# Designing a minibinder against an Mrr-like N-terminal domain protein

A tryptophan on one of the target's helices stood out at this site, offering a broad aromatic face between an arginine and an asparagine. The target was the restriction system protein Mrr-like N-terminal domain-containing protein of a Crocinitomicaceae bacterium, possibly just one domain of it.

Target sequence: MDSREQLQKSLVCMSLKTFIMSVPKQEDAFYPLLDVLAHGKPMWYENMRKRAKEKHFMHLDSIDLIATHSNGQPLLLNRMGWAKINLCIAGFIRTPARDVVQITEAGLAIWKRGTCGWKDLHATAEWQQKMGSEMPK

Starting binder, 88 residues: MKKMTPQEKLAEKARQFLEAVKKGEDLELEGPPGQKISADKAHPKASTISAIAKFMDIKEMLAVDGKETEADKELDALIDELVKIAEQ

This is the structural model for those sequences.
């Protein structure tokens, strides 16, 4: 039995909306990203996503995620990228150099609480200043 | 002149996206900072799937606890239409 053919049949049987909802959302990635950055040192962006997937989403490795863009990136990785951008807006992560990410003091404080959701991002002054009247234009 | 809510702005972008997809046209919309929502006529299914996920994620980002606006309902209907197109 061709395992590629079996995977394609599974994807065809699942509604697209159900599949998209089954992949962890941006909010589900907030704490995992902070957790892998909690050591406090700069990391490569790609390594951050790889470690977060390995540590927090290992059970999804057997599911080949649908490419969601012409660049071929899996939906989970795209959502981690979107989560990183929003964590930066809220001031929990910074980018000291191209493709390099690092947790901030505010990010460490949230990480110590053990959870991070949209409410935590929305509550920051940085978020309110950047996102108050704008989304999307 | 009335200002649009963030939810109303998102629904308008979804309407524009749906129209572009139906016409087979390229379209690039601004999303949250550092993000774009693109219809790519060369990769219509892939770009539509990406946009569906982004519209759903942005809707969650903008959500107010327990409050569903009329724009949220319109957005859900537009997302469902996009899903039907992407599944064809």
């Amino acid at each position: 039995m061709d395992s590629r053919e079996q995977l394609q049949k599974s994807l065809v049987c699942m509604s697209l909306k159900t599949f998209i909802m089954s992949v962890p959302k941006q909010e589900d990635a907030f704490y995992p990203l902070l957790d892998v950055l909690a050591h406090g040192k700069p990391m490569w962006y790609e390594n951050m996503r790889k470690r977060a997937k390995e540590k927090h989403f290992m059970h999804l490795d057997s599911i080949d995620l649908i490419a969601t863009h012409s660049n071929g990136q899996p939906l989970l990785l795209n959502r981690m990228g979107w989560a990183k951008i929003n964590l930066c807006i809220a001031g929990f992560i910074r980018t000291p150099a191209r493709d390099v990410v690092q947790i901030t003091e505010a990010g460490l404080a949230i990480w110590k609480r053990g959870t991070c959701g949209w409410k935590d991002l929305h509550a920051t002054a940085e978020w309110q200043q950047k996102m108050g009247s704008e989304m999307p234009k | 002149m009335k200002k649009m809510t963030p939810q109303e702005k998102l629904a308008e972008k979804a309407r524009q996206f749906l129209e572009a997809v139906k016409k087979g046209e390229d379209l690039e919309l601004e999303g949250p900072p550092g993000q774009k929502i693109s219809a790519d006529k060369a990769h219509p299914k892939a770009s539509t799937i990406s946009a569906i996920a982004k519209f759903m994620d942005i809707k969650e980002m903008l959500a107010v606890d327990g409050k569903e606006t009329e724009a949220d309902k319109e957005l859900d209907a537009l997302i469902d239409e996009l899903v039907k197109i992407a599944e064809q």

All structures and binding changes here were computed, and none was measured in the lab.

At the start, the binder's second helix ran past that tryptophan, Trp82, and reached target residues from Leu16 to Trp127. A loop, a strand and the third helix supplied most other contacts. Each design made substitutions in the baseline, meaning the best binder so far, and was compared with it.

## 1. E30N, M61R, L62A

What happened to predicted binding with E30N, M61R and L62A was that it fell sharply. In the baseline, Met61 of helix 2 lay against target Trp118 and Trp127, while binder Glu30 and Leu62 only grazed the target. The new complex could not be placed reliably. A charge beside the tryptophans may have been unfavorable, but no substitution was isolated.

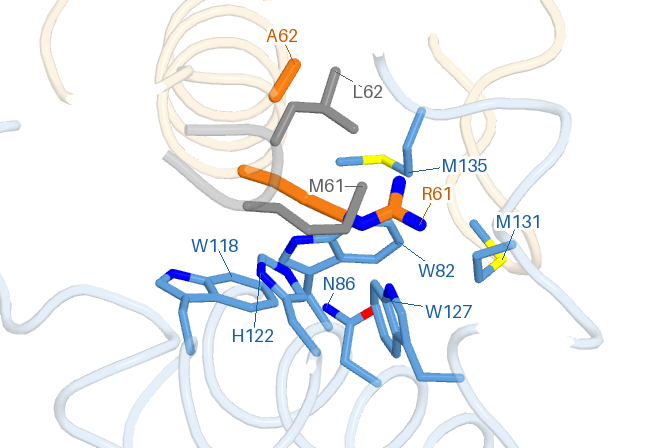
M61R and L62A near target Trp118, Trp127 and Met135, with old side chains gray, new ones orange and target residues blue. Throughout, dashed lines are the polar contacts of just the one model drawn; a bond that most other predictions lack is treated as absent in the text.

## 2. S50Q

S50Q was assessed, and the binder was predicted to outperform the baseline. Ser50, in helix 2, had hydrogen-bonded to the backbone of target Thr68 and touched His69. Glutamine bonded to target Asn78 instead, so its longer reach probably found a more favorable partner. S50Q was carried forward.

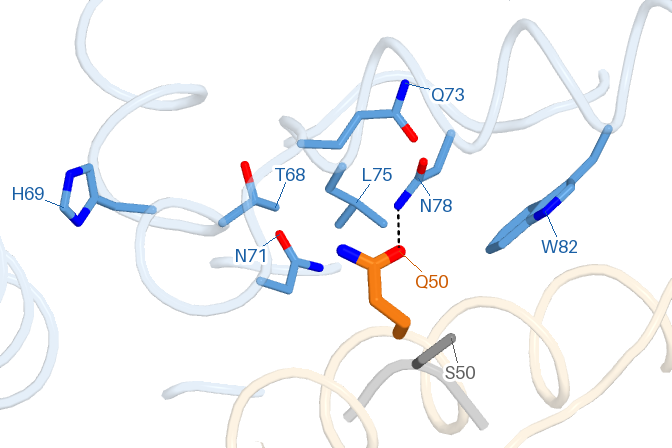
S50Q with target Thr68, His69 and Asn78.

## 3. I49A, E60D, M61E

Against the target, the I49A, E60D, M61E form was predicted to perform worse than the baseline. Along helix 2, Ala49 kept target Leu16 but lost Ile20, and Asp60 preserved a salt bridge to target Lys25. Glu61 hydrogen-bonded to target His122 but no longer met Trp127. Reduced nonpolar contact at either 49 or 61 could explain the decline.

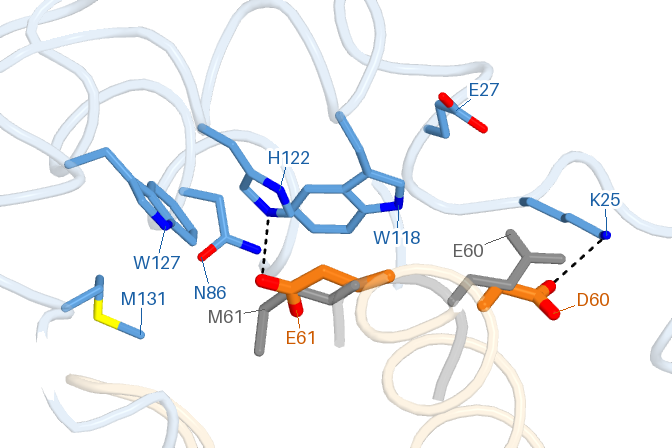
M61E and E60D near target Lys25, Trp118, His122 and Trp127.

## 4. P33Q, H43N, Q50D

With P33Q, H43N and Q50D, predicted binding rose greatly. Loop residue Pro33 had rested against target Ile89 and Met131; glutamine kept Met131, met Trp82 and hydrogen-bonded to Asn86. Asp50 exchanged the bond to target Asn78 for one to His69 and also touched Ser70. Asn43, in a loop, made no lasting contact where histidine had brushed target Ser70.

The binder also shifted, bringing its Gln7 and Leu62 onto target Pro136 and its Pro32 onto target Glu134. Some contacts lapsed, including that of binder Ile49 with target Ile20. The new bonds and the new position may both have helped. All three substitutions entered the baseline.

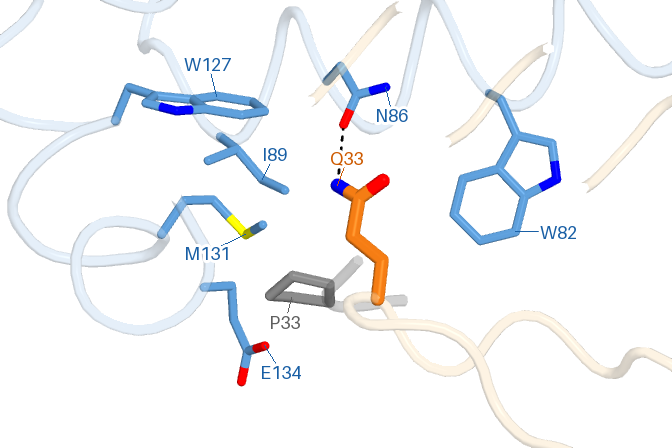
P33Q among target Trp82, Asn86, Ile89 and Met131.

## 5. D57W

When D57W was assessed, the binder was predicted to underperform the baseline by a wide margin. Asp57, in helix 2, had formed a salt bridge with target Arg79. Tryptophan gave this up and leaned on target Trp82. Aromatic contact apparently could not replace the charge pair.

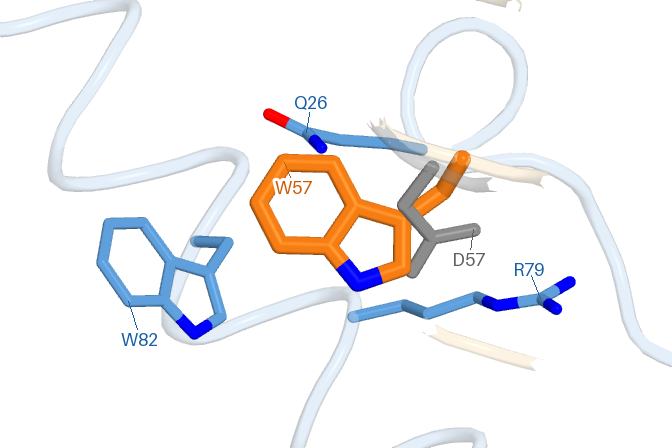
D57W beside target Gln26, Arg79 and Trp82.

## 6. Q33L

Against the target, the Q33L form was predicted to fare far worse than the baseline. The loop leucine touched target Ile89 and Met131, as the original proline had, but lost Trp82 and the hydrogen bond to Asn86. Leucine is close to glutamine in size, which suggested that the polar amide was what suited this spot.

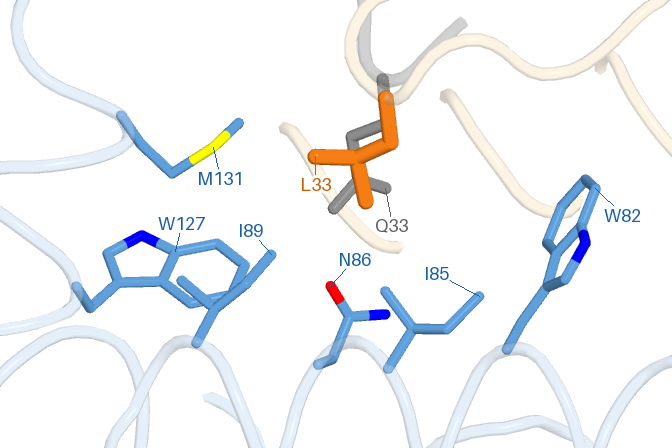
Q33L with target Trp82, Asn86, Ile89 and Met131.

## 7. M61A

What M61A did to predicted binding was to lower it steeply. Met61 had reached from helix 2 to target Trp118, Trp127 and Met131. Alanine retained the backbone hydrogen bond to target His122, but of that hydrophobic cluster it touched only Trp118. The likely cost was the space left unfilled.

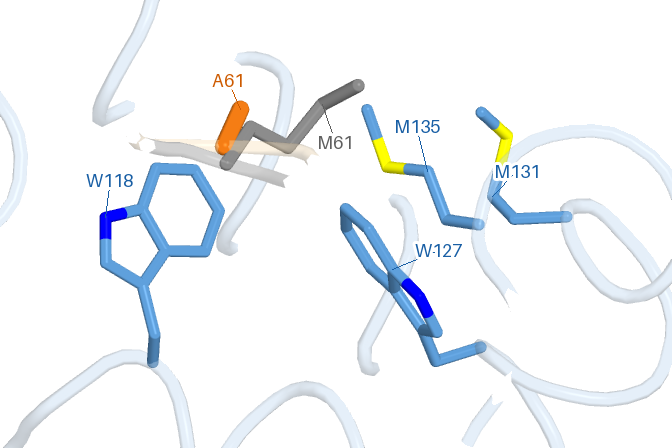
M61A facing target Trp118, Trp127 and Met131.

## 8. D65G

D65G was assessed, and the binder was predicted to perform like the baseline. Loop residue Asp65 had only skimmed target Lys119, and glycine made no stable contact. Binder Val64 also left target Pro136 without evident cost, suggesting that this loop contributed little. The substitution was not kept.

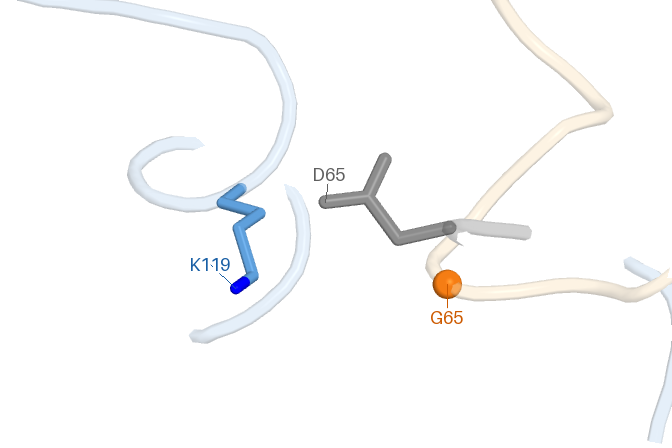
D65G near target Lys119.

## 9. D50N, M61Q, A86V

Against the target, the D50N, M61Q, A86V form was predicted to perform far worse than the baseline. Asn50 bonded to target Ser70 in place of His69, and Gln61 kept only target Trp118. Val86, in helix 3, stayed at the fringe of target Leu16, while binder Pro6 lost the target's Glu134 to Pro136 stretch. Losing methionine was a plausible cause, given M61A, though position 50 may have shared in it.

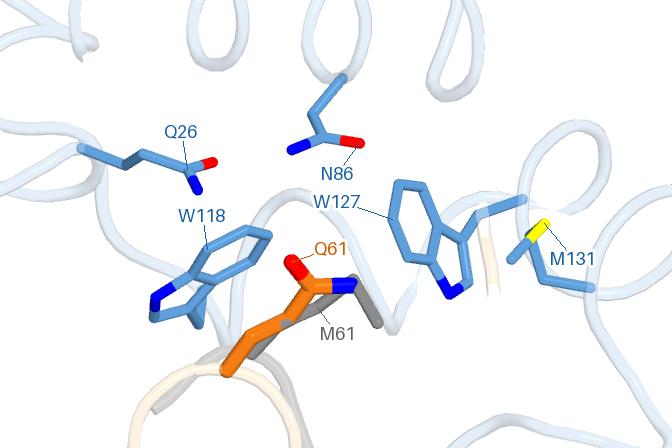
M61Q with target Trp118, Trp127 and Met131.

## 10. A11L, P32L, L62V

With A11L, P32L and L62V, predicted binding dropped a long way. Position 11, in helix 1, had no lasting target contact in either form. Loop residue 32 moved from target Glu134 to Met135, and Val62 lost target Pro136. The binder shifted, and despite new hydrogen bonds elsewhere, its Gln33 no longer bonded to target Asn86. Removing a rigid proline may have unsettled the loop, but this design could not separate the effects.

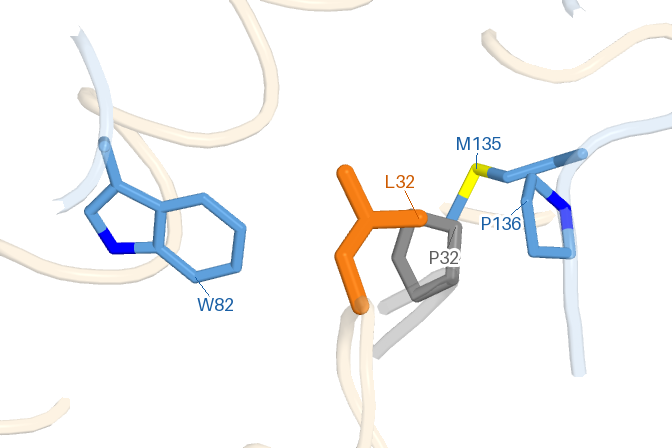
P32L near target Trp82, Met135 and Pro136, with the old binder laid onto the new pose.

## 11. I49W

On assessment of I49W, the binder was predicted to roughly match the baseline. Ile49, in helix 2, had touched target Leu16, and tryptophan reached Ile20 as well. This hydrophobic patch seemed to accept extra bulk without rewarding it, and isoleucine stayed.

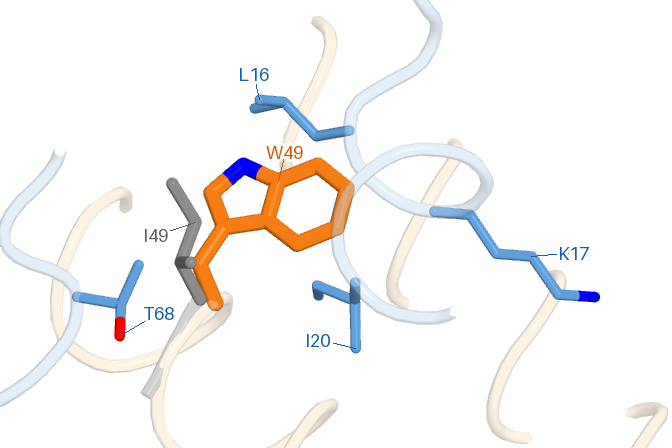
I49W beside target Leu16, Lys17 and Ile20.

## 12. M61E

Against the target, the M61E form was predicted to do far worse than the baseline. Glutamate touched target Trp118 and Met135, but the contacts with Trp127 and Met131 and the bond to His122 disappeared. Burying a carboxylate among nonpolar groups is costly, so the position probably needed hydrophobic character as well as length.

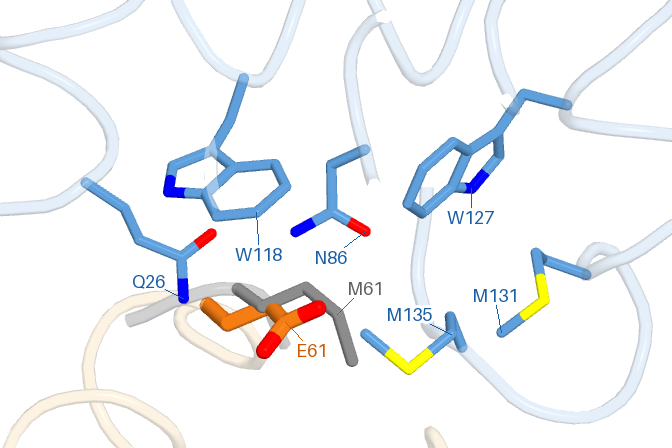
M61E among target Trp118, Trp127, Met131 and Met135.

## 13. P6G, Q35G, E60Y

What happened to predicted binding with P6G, Q35G and E60Y was that it fell heavily. Pro6, in helix 1, had lain along target Glu134, Met135 and Pro136, and Gln35, in strand 2, against target Trp82. Binder Glu60 had only grazed target Lys25 and Trp118. No trustworthy arrangement emerged for the new complex, so stripping two contacting side chains to glycine remained just a possible explanation.

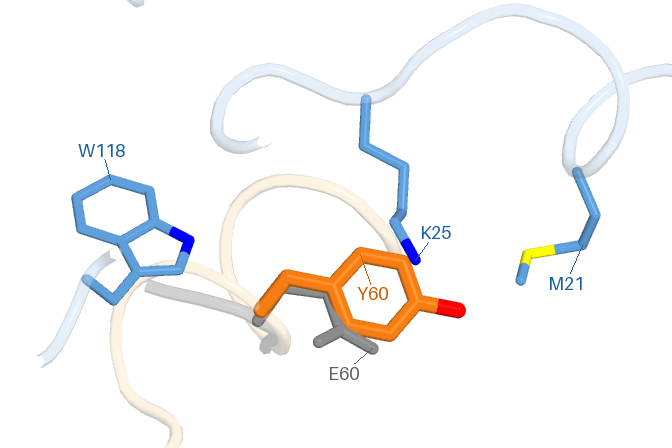
E60Y near target Met21, Lys25 and Trp118.

## 14. L62V

L62V was assessed alone, and the binder was predicted to underperform the baseline. Leu62, in helix 2, had sat against target Pro136. Valine merely brushed that residue and its neighbors, and binder Gln7 lost its contact there too. Both side chains are hydrophobic, so valine's shorter reach or poorer fit to a helix was the likely difference.

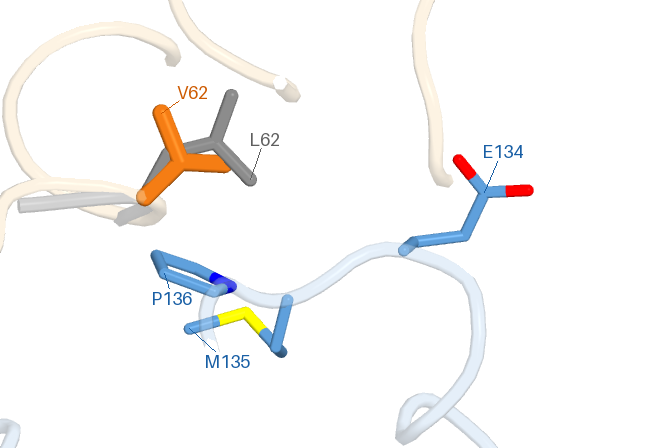
L62V with target Glu134, Met135 and Pro136.

## 15. Q33E, L62F, E87Q

Against the target, the Q33E, L62F, E87Q form was predicted to perform much worse than the baseline. Glu33 lost the bond to target Asn86 and kept only faint contacts. Phe62 met target Met135 instead of Pro136. In helix 3, Gln87 still touched target Leu16 but no longer bonded to its backbone. Any of these losses could have contributed.

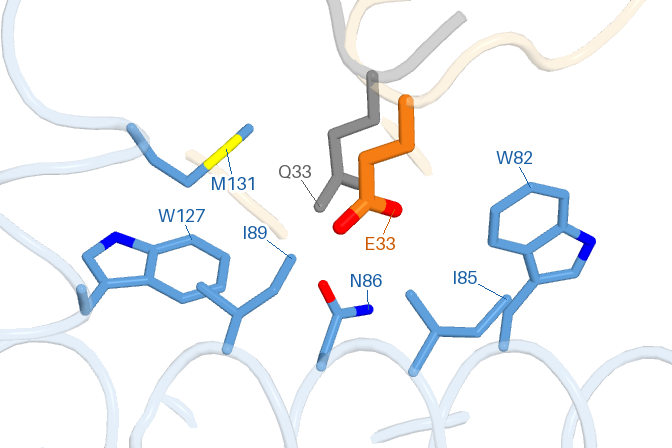
Q33E near target Trp82, Asn86, Ile89 and Met131.

## 16. L62A, V64A, D80Y

With L62A, V64A and D80Y, predicted binding went down sharply. Both alanines left target Pro136, Ala62 for target Met135 and Ala64 for target His122. In helix 3, Asp80 had formed a salt bridge with target Lys17, whereas tyrosine found no steady partner. Binder Asp50 also parted from target His69. With losses so dispersed, no single cause could be assigned.

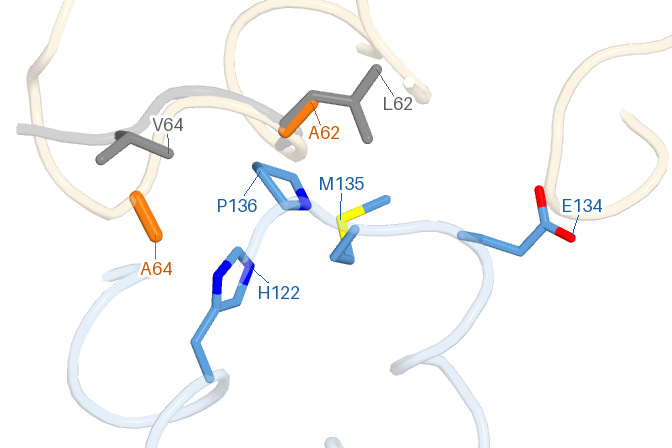
L62A and V64A with target His122, Met135 and Pro136.

## 17. Q7E, D65E, A86P

Q7E, D65E and A86P were assessed, and the binder was predicted to behave much like the baseline. Glu7, in helix 1, kept target Pro136, Glu65 gained a salt bridge to target Lys119, and Pro86 settled against target Leu16. Binder Asp50, however, lost its hydrogen bond to target His69. These changes may have cancelled or each been small, and none was retained.

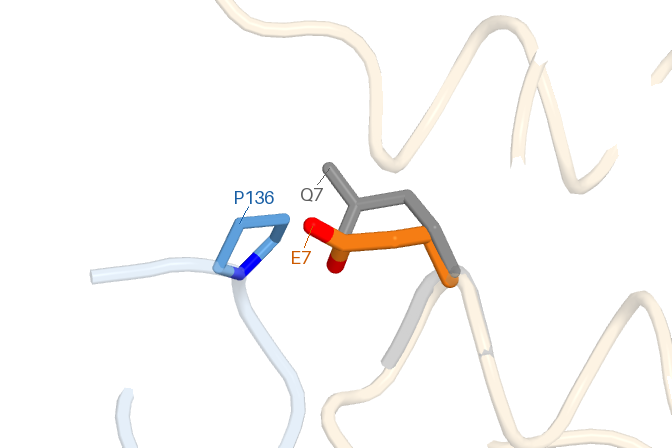
Q7E beside target Pro136.

## 18. P32G

Against the target, the P32G form was predicted to perform far worse than the baseline. Glycine lost proline's contact with target Glu134, and the binder shifted. Its Pro6 and Gln7 left target Pro136, and its Gln33 left target Trp82. Proline restricts the backbone while glycine frees it, so Pro32 probably held the loop in a useful shape.

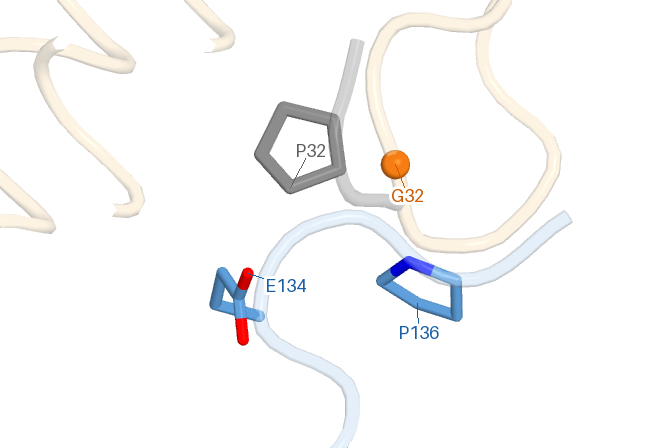
P32G near target Glu134 and Pro136.

## 19. D65Y

What happened to predicted binding with D65Y was that it stayed about level. Aspartate's faint touch on target Lys119 gave way to no stable contact. As with glycine, the result suggested a position at the margin of the interface, and the baseline stood.

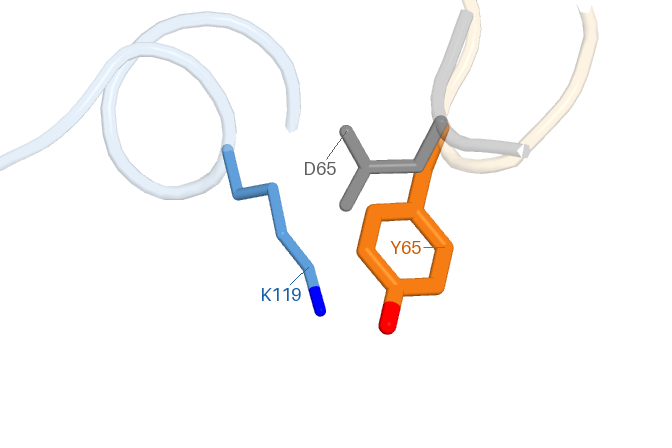
D65Y near target Lys119.

## The best design

The best binder was design 4, which differed from the start by P33Q, H43N and S50D. It was predicted to bind far better than the starting design, and its interface was modelled with confidence.

Final sequence: MKKMTPQEKLAEKARQFLEAVKKGEDLELEGPQGQKISADKANPKASTIDAIAKFMDIKEMLAVDGKETEADKELDALIDELVKIAEQ

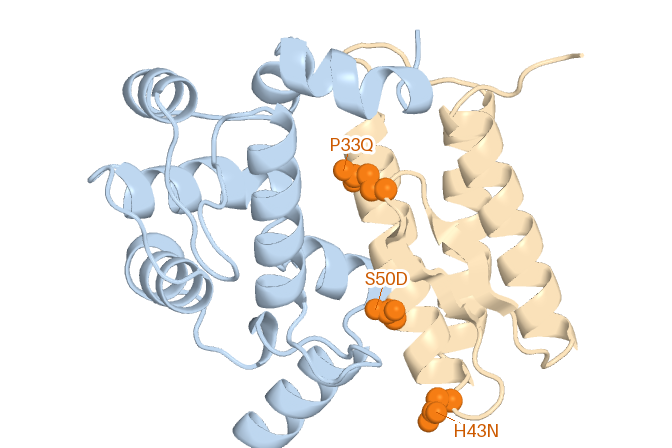
The whole final complex, with the target pale blue, the binder pale orange and side chains that differ from the start as orange spheres.

## What this target wanted from a binder

The predictions favored three distinct chemistries, each supported by single substitutions. Binder position 61 called for a long hydrophobic side chain, methionine, against target Trp118, Trp127 and Met131. Position 57 called for an acid facing target Arg79. Position 33 did best with glutamine, lying against target Trp82 and bonding to Asn86. Around these, the predictions favored a rigid proline at binder position 32 and a leucine at 62 that reached target Pro136.

Evidence was weaker for residues whose contributions were seen only in combinations. These included binder Asp50 at target His69, binder Asp80 at target Lys17, binder Glu87 at target Leu16, binder Gln35 at target Trp82, and binder Pro6 along the target's C-terminal stretch.

The changes to avoid, by these predictions, were a small or charged residue at binder position 61, an aromatic in place of the acid at 57, leucine at 33, glycine at 32 and a shorter side chain at 62. Position 65 tolerated very different residues and position 49 accepted tryptophan, but neither improved predicted binding.